Biochemist: How does a binder hold on to a helix whose exposed face offers little but small alanines and acidic side chains? That is the problem at this site on the flavoprotein WrbA.

The target sequence is: MKRLLIVYHSQSGHTAQLADAVKAGADTADGIEVRCLKAFDAGVDDLAQCNALLLGTPENFGYMSGALKDFFDRTYYPLEGQLTGLPFAIFISAGNDGTNAVREIRRIATGYGWREVSEPHIARGEIQPADLDACHAIGAAMAEGLAMGIF

The starting minibinder, 79 residues long, is: MSEEERERERRRREAARTQLARMYDKLSREYLAAVAAGRPPSPEEEEEIQRKLRRLLRAIQRVDERSAEQEREEEEERR

In silico complex, binder last:
């Protein structure tokens, strides 16, 4: 069974709302195991066993959260060279921007050799229904694409 | 099902359709870019790309069929 892994960090609850929507969307697909973990709870084994990856973080001070960076720091060298082509997508909560967090995650993903397969969603300010709808759609499309072998 | 719930499902289905269409476009553009750079796919790679594009179109079609089904259900409820 193919596994979709969602790894996220949330402090204020904003990113957690987005992650819940992503998971709900992914759960609509048949034949996919969906795992949703906070960044501090995710590790090498979780990443090594997934077939697609969704990454969520607030933008703090123009960067990704320290928790998501810690996940990358703990997993990069143990898995170096082993996850080339892993499909991934990004979701961000931000005050008024979020684009630098996306850029920094993309830089790390390039080092892993991952393949970005969906456009990121950036929720700015308070979470609106449209943000939840967009994240639900990302989760559904990622899980469906994985189930059908599109990646 | 309330009107609000139907509208939410419609919005989410349309957003998912948009994501699938973007996946189709991205795969198509990557193929064209590889050809333009003088690195065309092998026949086997070409078949794999075409298979993925067909699957994406089928997924989009299923979303459209579900949308049409919902519209018919709503019309029946108004009768």
């Amino acid at each position: 069974m193919k596994r979709l892994l969602i790894v996220y960090h949330s402090q204020s609850g904003h990113t957690a709302q987005l992650a819940d929507a992503v998971k709900a969307g992914a759960d609509t697909a048949d034949g996919i195991e969906v795992r949703c973990l906070k960044a501090f709870d995710a590790g090498v084994d979780d990443l090594a066993q997934c077939n697609a990856l969704l990454l969520g973080t607030p933008e703090n001070f123009g960067y990704m959260s320290g928790a998501l960076k810690d996940f990358f720091d703990r997993t990069y060298y143990p898995l170096e060279g082993q996850l080339t082509g892993l499909p991934f997508a990004i979701f961000i909560s931000a005050g008024n921007d979020g684009t630098n967090a996306v850029r920094e995650i993309r830089r790390i993903a390039t080092g892993y050799g991952w393949r970005e397969v969906s456009e990121p969603h950036i929720a700015r300010g308070e979470i609106q229904p449209a943000d939840l709808d967009a994240c639900h759609a990302i989760g559904a499309a990622m899980a469906e694409g994985l189930a059908m072998g599109i990646f | 099902m309330s009107e609000e719930e139907r509208e939410r499902e419609r919005r989410r289905r349309e957003a998912a359709r948009t994501q699938l269409a973007r996946m189709y476009d991205k795969l198509s553009r990557e193929y064209l870019a590889a050809v333009a750079a003088g690195r065309p796919p092998s026949p086997e790679e070409e078949e794999e790309i075409q298979r993925k594009l067909r699957r994406l179109l089928r997924a989009i079609q299923r979303v459209d069929e579900r949308s049409a089904e919902q519209e018919r259900e709503e019309e029946e409820e108004r009768r």

Structural biologist: The binder's first helix lies across target Asp133, Ala137 and Ala141, and its second meets Glu144, Met148 and Ile150. The structures and binding effects are all computed, so only experiments could confirm them.

Biochemist: Does the R22L variant retain less predicted affinity than the starting design, our incumbent?

Structural biologist: No, it is predicted to retain about the same. Binder Arg22, in the first helix, only grazes target Glu119. Leucine rests against that glutamate, but a hydrocarbon has little to offer a carboxylate. The incumbent stays.

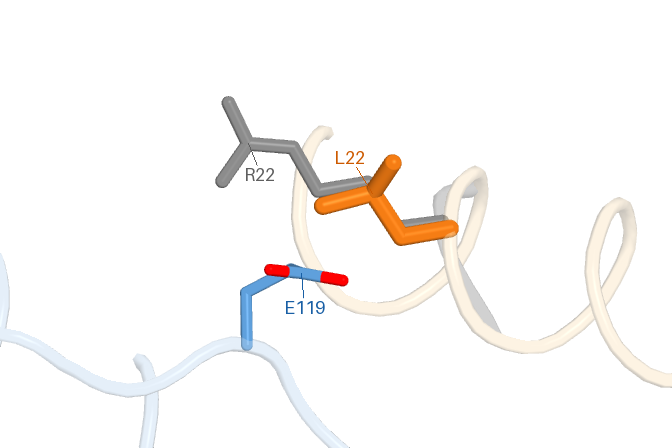
R22L beside target Glu119, with the old side chain gray, the new one orange and target residues blue. Here and below, any dashes link polar atoms that lie close in one sampled model; the text counts only contacts that most of the models share.

Biochemist: Does L20N gain or lose computed affinity?

Structural biologist: It loses a great deal in the prediction. Binder Leu20 covers target Ala141, whereas the asparagine variant has no reliable docked position. A polar amide is probably a poor neighbor for a methyl group.

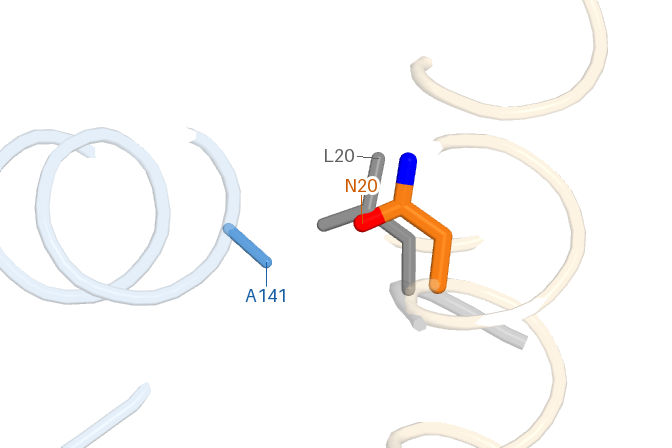
L20N near target Ala141.

Biochemist: Would R12S/K26D/R55A hurt the binder's grip?

Structural biologist: Yes, predicted binding weakens sharply. In the incumbent, Arg12 pairs with target Asp133, Lys26 lies against Val117, and Arg55, on the second helix, hydrogen-bonds to the Met148 backbone. The variant's placement is uncertain, and this result alone cannot divide the blame.

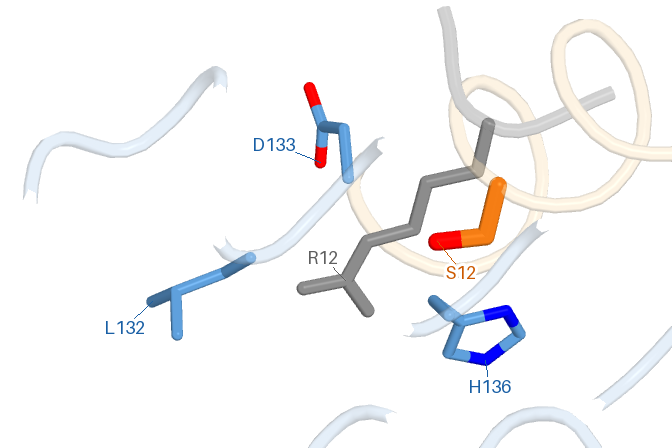
R12S, one of the three mutations, near target Leu132, Asp133 and His136.

Biochemist: Should I expect R12S alone to leave binding intact, or change it?

Structural biologist: Expect a large change for the worse, with no dependable pose. Arginine both forms a salt bridge with target Asp133 and lies against His136. Serine lacks the charge and the reach, which could be enough to explain the triple variant too.

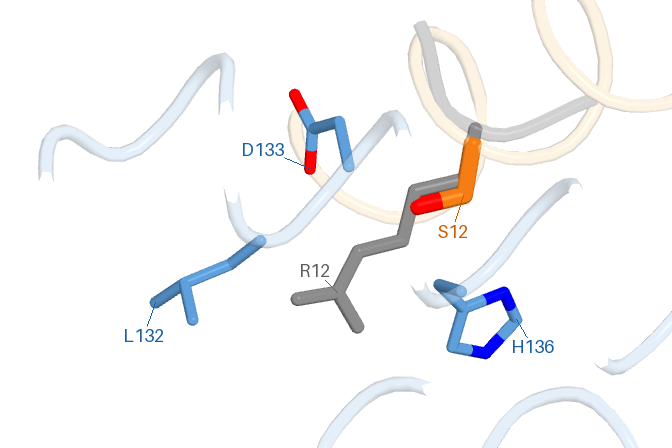
R12S alone, with target Leu132, Asp133 and His136.

Biochemist: Rank K52F against the incumbent: which is predicted to bind more strongly?

Structural biologist: The incumbent, by prediction. Binder Lys52, in the second helix, leans on target Ile150. Phenylalanine might seem a natural partner for isoleucine, yet the variant finds no convincing pose. Perhaps the rigid ring fits less easily than a flexible chain.

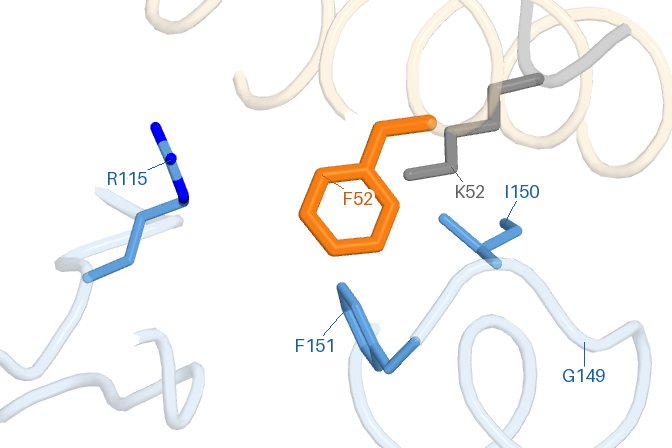
K52F with target Arg115, Gly149, Ile150 and Phe151.

Biochemist: Does R8P improve complementarity at the interface?

Structural biologist: No, modelled binding worsens and the docking becomes uncertain. Binder Arg8 only brushes target Asp133, so little direct contact is at stake. Proline may instead distort the first helix just ahead of Arg11 and Arg12.

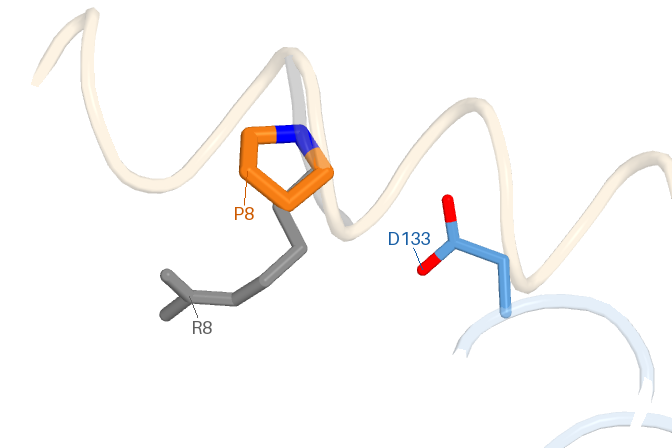
R8P near target Asp133.

Biochemist: Does Q19F/R55L/A59Y retain less modelled affinity than the incumbent?

Structural biologist: Yes, it is predicted to retain less. Binder Gln19 hydrogen-bonds to target Ser118 and touches Ala137 and Ile138, while Arg55 and Ala59 meet Met148. Two new rings could crowd the interface, but without a trustworthy pose I cannot single out any mutation.

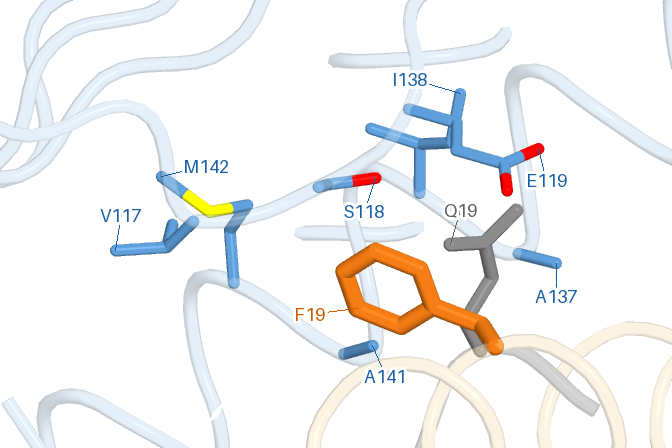
Q19F, one of the three mutations, with target Ser118, Ala137, Ile138, Ala141 and their neighbors.

Biochemist: Is K52T expected to gain or lose affinity?

Structural biologist: It loses predicted affinity, and its placement is unresolved. Threonine is short and branched, and may not reach target Ile150 as lysine does. With phenylalanine also faring worse, I infer that binder position 52 suits a long, flexible chain, possibly a charged one.

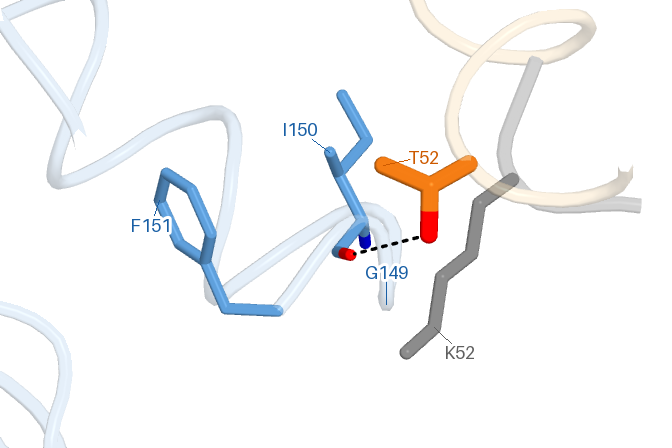
K52T beside target Gly149, Ile150 and Phe151.

Biochemist: Would K26R hurt the grip?

Structural biologist: No, binding is predicted to hold steady. Arginine keeps the binder lysine's contact with target Val117, and adds a hydrogen bond to the Glu116 backbone and a salt bridge with Glu119. Those additions bring no evident gain, perhaps because water competes for them. The incumbent remains.

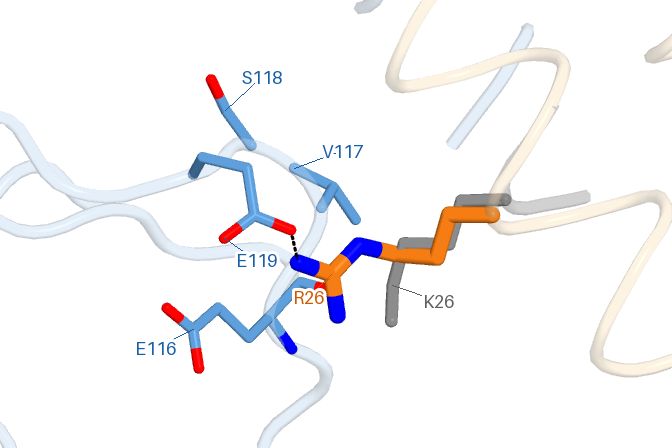
K26R with target Glu116, Val117, Ser118 and Glu119.

Biochemist: Should I expect A59N to leave binding intact, or change it?

Structural biologist: Expect a change for the worse. Binder Ala59 sits against target Met148, and the asparagine variant cannot be placed with confidence. A larger, polar group probably suits that greasy contact poorly.

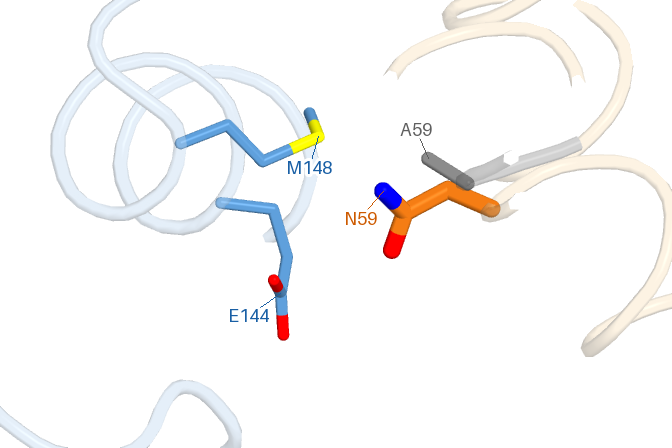
A59N near target Glu144 and Met148.

Biochemist: Which is predicted to bind more strongly, Q19I or the incumbent?

Structural biologist: The variant appears far stronger in the prediction and becomes the incumbent. Isoleucine gives up glutamine's hydrogen bond to target Ser118, keeps Ala137 and Ile138, and adds Ala141. Covering this nonpolar patch with hydrocarbon seems worth more than the bond. Elsewhere, binder Arg58 picks up target Met148, while binder Met23 leaves Met142.

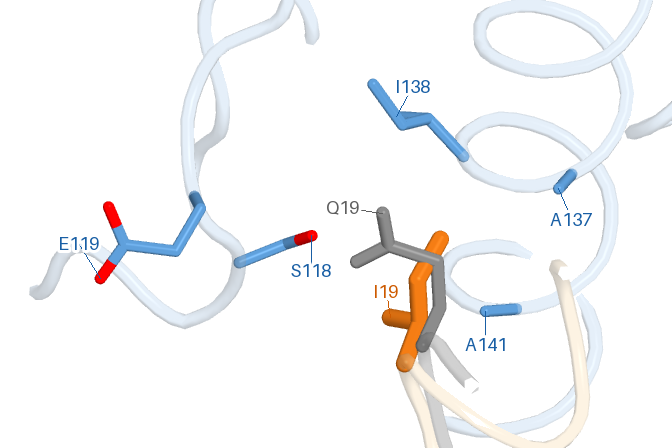
Q19I with target Ser118, Glu119, Ala137, Ile138 and Ala141.

Biochemist: With Ile19 in place, does R12S improve complementarity?

Structural biologist: No, predicted binding worsens greatly, again with no settled pose. The improved nonpolar patch apparently cannot make up for arginine's hold on target Asp133 and His136.

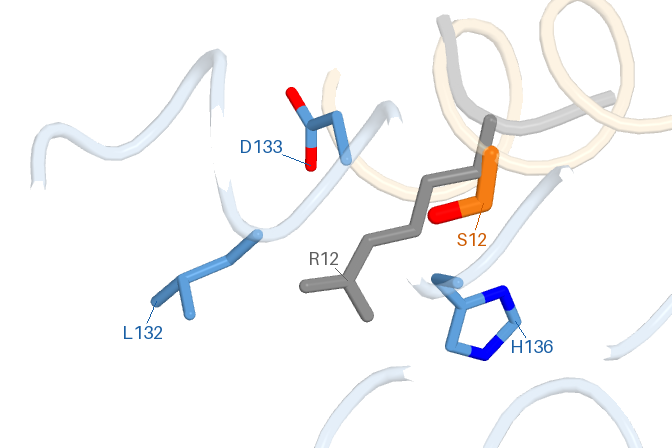
R12S laid onto the earlier design's pose, near target Leu132, Asp133 and His136.

Biochemist: Does R11Y retain less predicted affinity than the incumbent?

Structural biologist: Yes, far less in the model. Binder Arg11 forms a second salt bridge with target Asp133. Tyrosine still touches the aspartate but brings no charge, and new contacts from binder Met23 to Val117 and Arg62 to Met148 do not compensate.

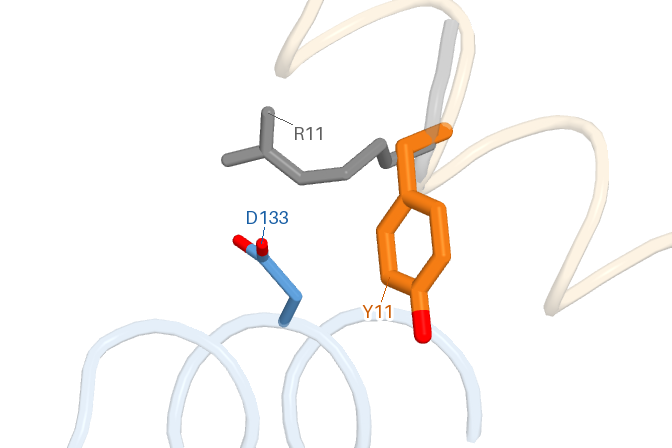
R11Y beside target Asp133.

Biochemist: Does R12V gain or lose computed affinity?

Structural biologist: It loses heavily in the prediction and has no credible pose. Nonpolar valine, like polar serine, cannot replace the contacts with target Asp133 and His136. That points to arginine's length and charge as what the position needs.

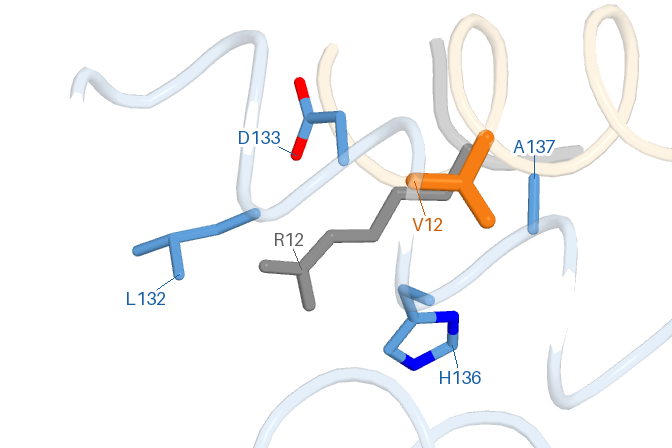
R12V with target Leu132, Asp133, His136 and Ala137.

Biochemist: Would R62Q hurt the grip?

Structural biologist: Yes, it is expected to weaken binding. Binder Arg62, in the second helix, makes a salt bridge with target Glu144. Neutral glutamine only skims Glu144 and Met148, so the lost charge pair is the likely cost.

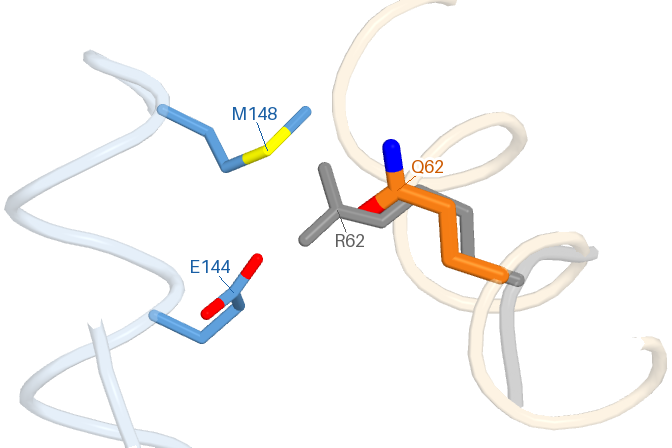
R62Q near target Glu144 and Met148.

Biochemist: Should I expect R11D to leave binding intact, or change it?

Structural biologist: Expect it to become much worse. Aspartate replaces the salt bridge to target Asp133 with no lasting contact, and may repel it. Together with the tyrosine result, this suggests that binder position 11 needs a positive charge.

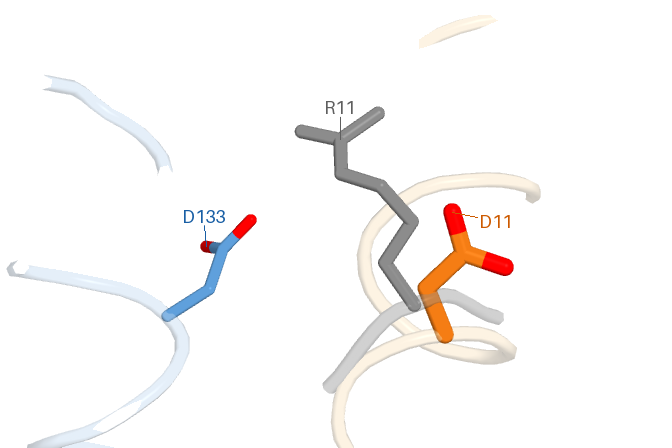
R11D near target Asp133.

Biochemist: Rank A16M against the incumbent.

Structural biologist: The variant is predicted to bind far more strongly, and takes over with Ile19 retained. Binder Ala16 reaches only target Ala137, while methionine stretches across Ala137, Ala140, Ala141 and Glu144. The target's small alanines seem to leave room that a longer nonpolar side chain can fill. Binder Arg55 also gains a contact with Ile150.

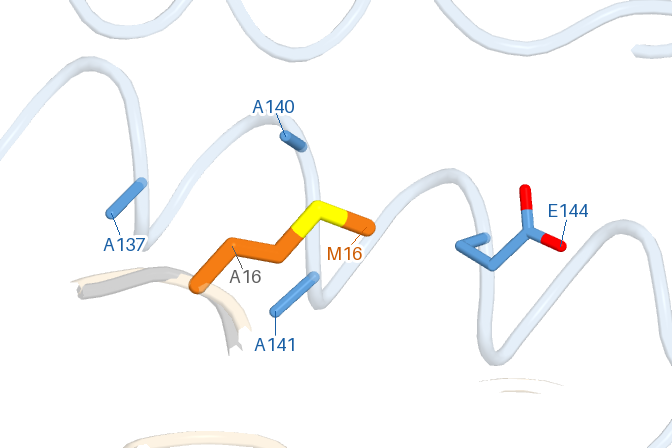
A16M with target Ala137, Ala140, Ala141 and Glu144.

Biochemist: Does M16F/K26D/R55A improve complementarity?

Structural biologist: Yes, predicted binding improves, and all three mutations enter the incumbent. Phe16 covers target Ala140, Ala141 and Glu144 but releases Ala137. Lys26 is only marginally in contact by now, and Asp26 makes no stable contact. Ala55 loses arginine's hydrogen bonds to the Met148 and Gly149 backbone and its contact with Ile150, and nestles against Met148.

Meanwhile, binder Arg51 takes up a bond to the Met148 backbone, Arg22 pairs with Glu119, Arg11 lies closer against Asp133, and Leu20 leaves Ala141. No single mutation can take the credit, although K26D and R55A are evidently tolerable here, with Arg12 present.

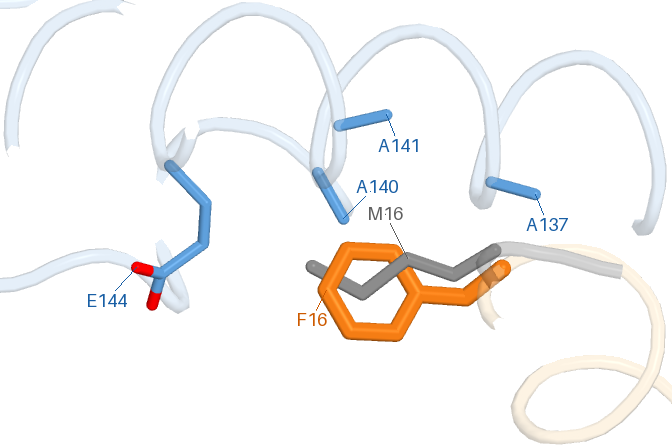
M16F, one of the three mutations, with target Ala137, Ala140, Ala141 and Glu144.

Biochemist: Is M23F predicted to retain less affinity than the incumbent?

Structural biologist: No, computed affinity is about the same, so Met23 stays. Phenylalanine keeps methionine's contacts with target Ala141 and Phe151 and adds Val117. That may be offset elsewhere, as binder Lys52 loses its hydrogen bond to the Ile150 backbone and Arg11 packs less closely on Asp133.

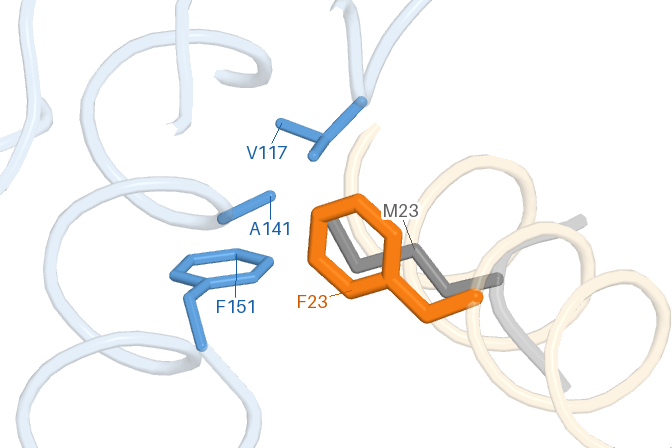
M23F with target Val117, Ala141 and Phe151.

Biochemist: Which design comes out best overall?

Structural biologist: The one carrying A16F/Q19I/K26D/R55A relative to the start. It is predicted to bind far better, with a confidently modelled interface.

Its sequence is: MSEEERERERRRREAFRTILARMYDDLSREYLAAVAAGRPPSPEEEEEIQRKLRALLRAIQRVDERSAEQEREEEEERR

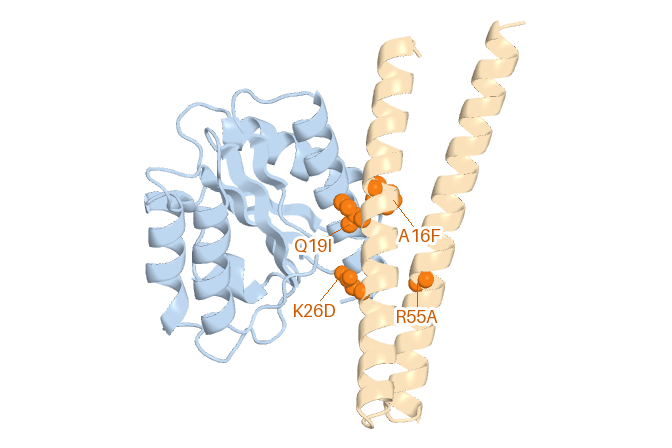
The final complex, with the target pale blue, the binder pale orange and side chains that differ from the start as orange spheres.

Biochemist: So what does this target want from a binder?

Structural biologist: The predictions favor a nonpolar center held by charge pairs. Binder Arg11 and Arg12 both engage target Asp133. Methionine or phenylalanine at 16 and isoleucine at 19 cover the alanine-rich face, with either methionine or phenylalanine at 23 reaching Phe151. On the second helix, Ala55 and Ala59 sit against target Met148, Lys52 and Leu56 meet Ile150, and Arg51 bonds to the loop backbone.

They disfavor replacing either arginine at Asp133, putting proline just ahead of them, placing asparagine at 20 or 59, or swapping Lys52 for a ring or a short branched residue. Arg62 also appears worth keeping, though its salt bridge is absent from the final model. Extra contacts from positions 22 and 26 bring no predicted gain on their own.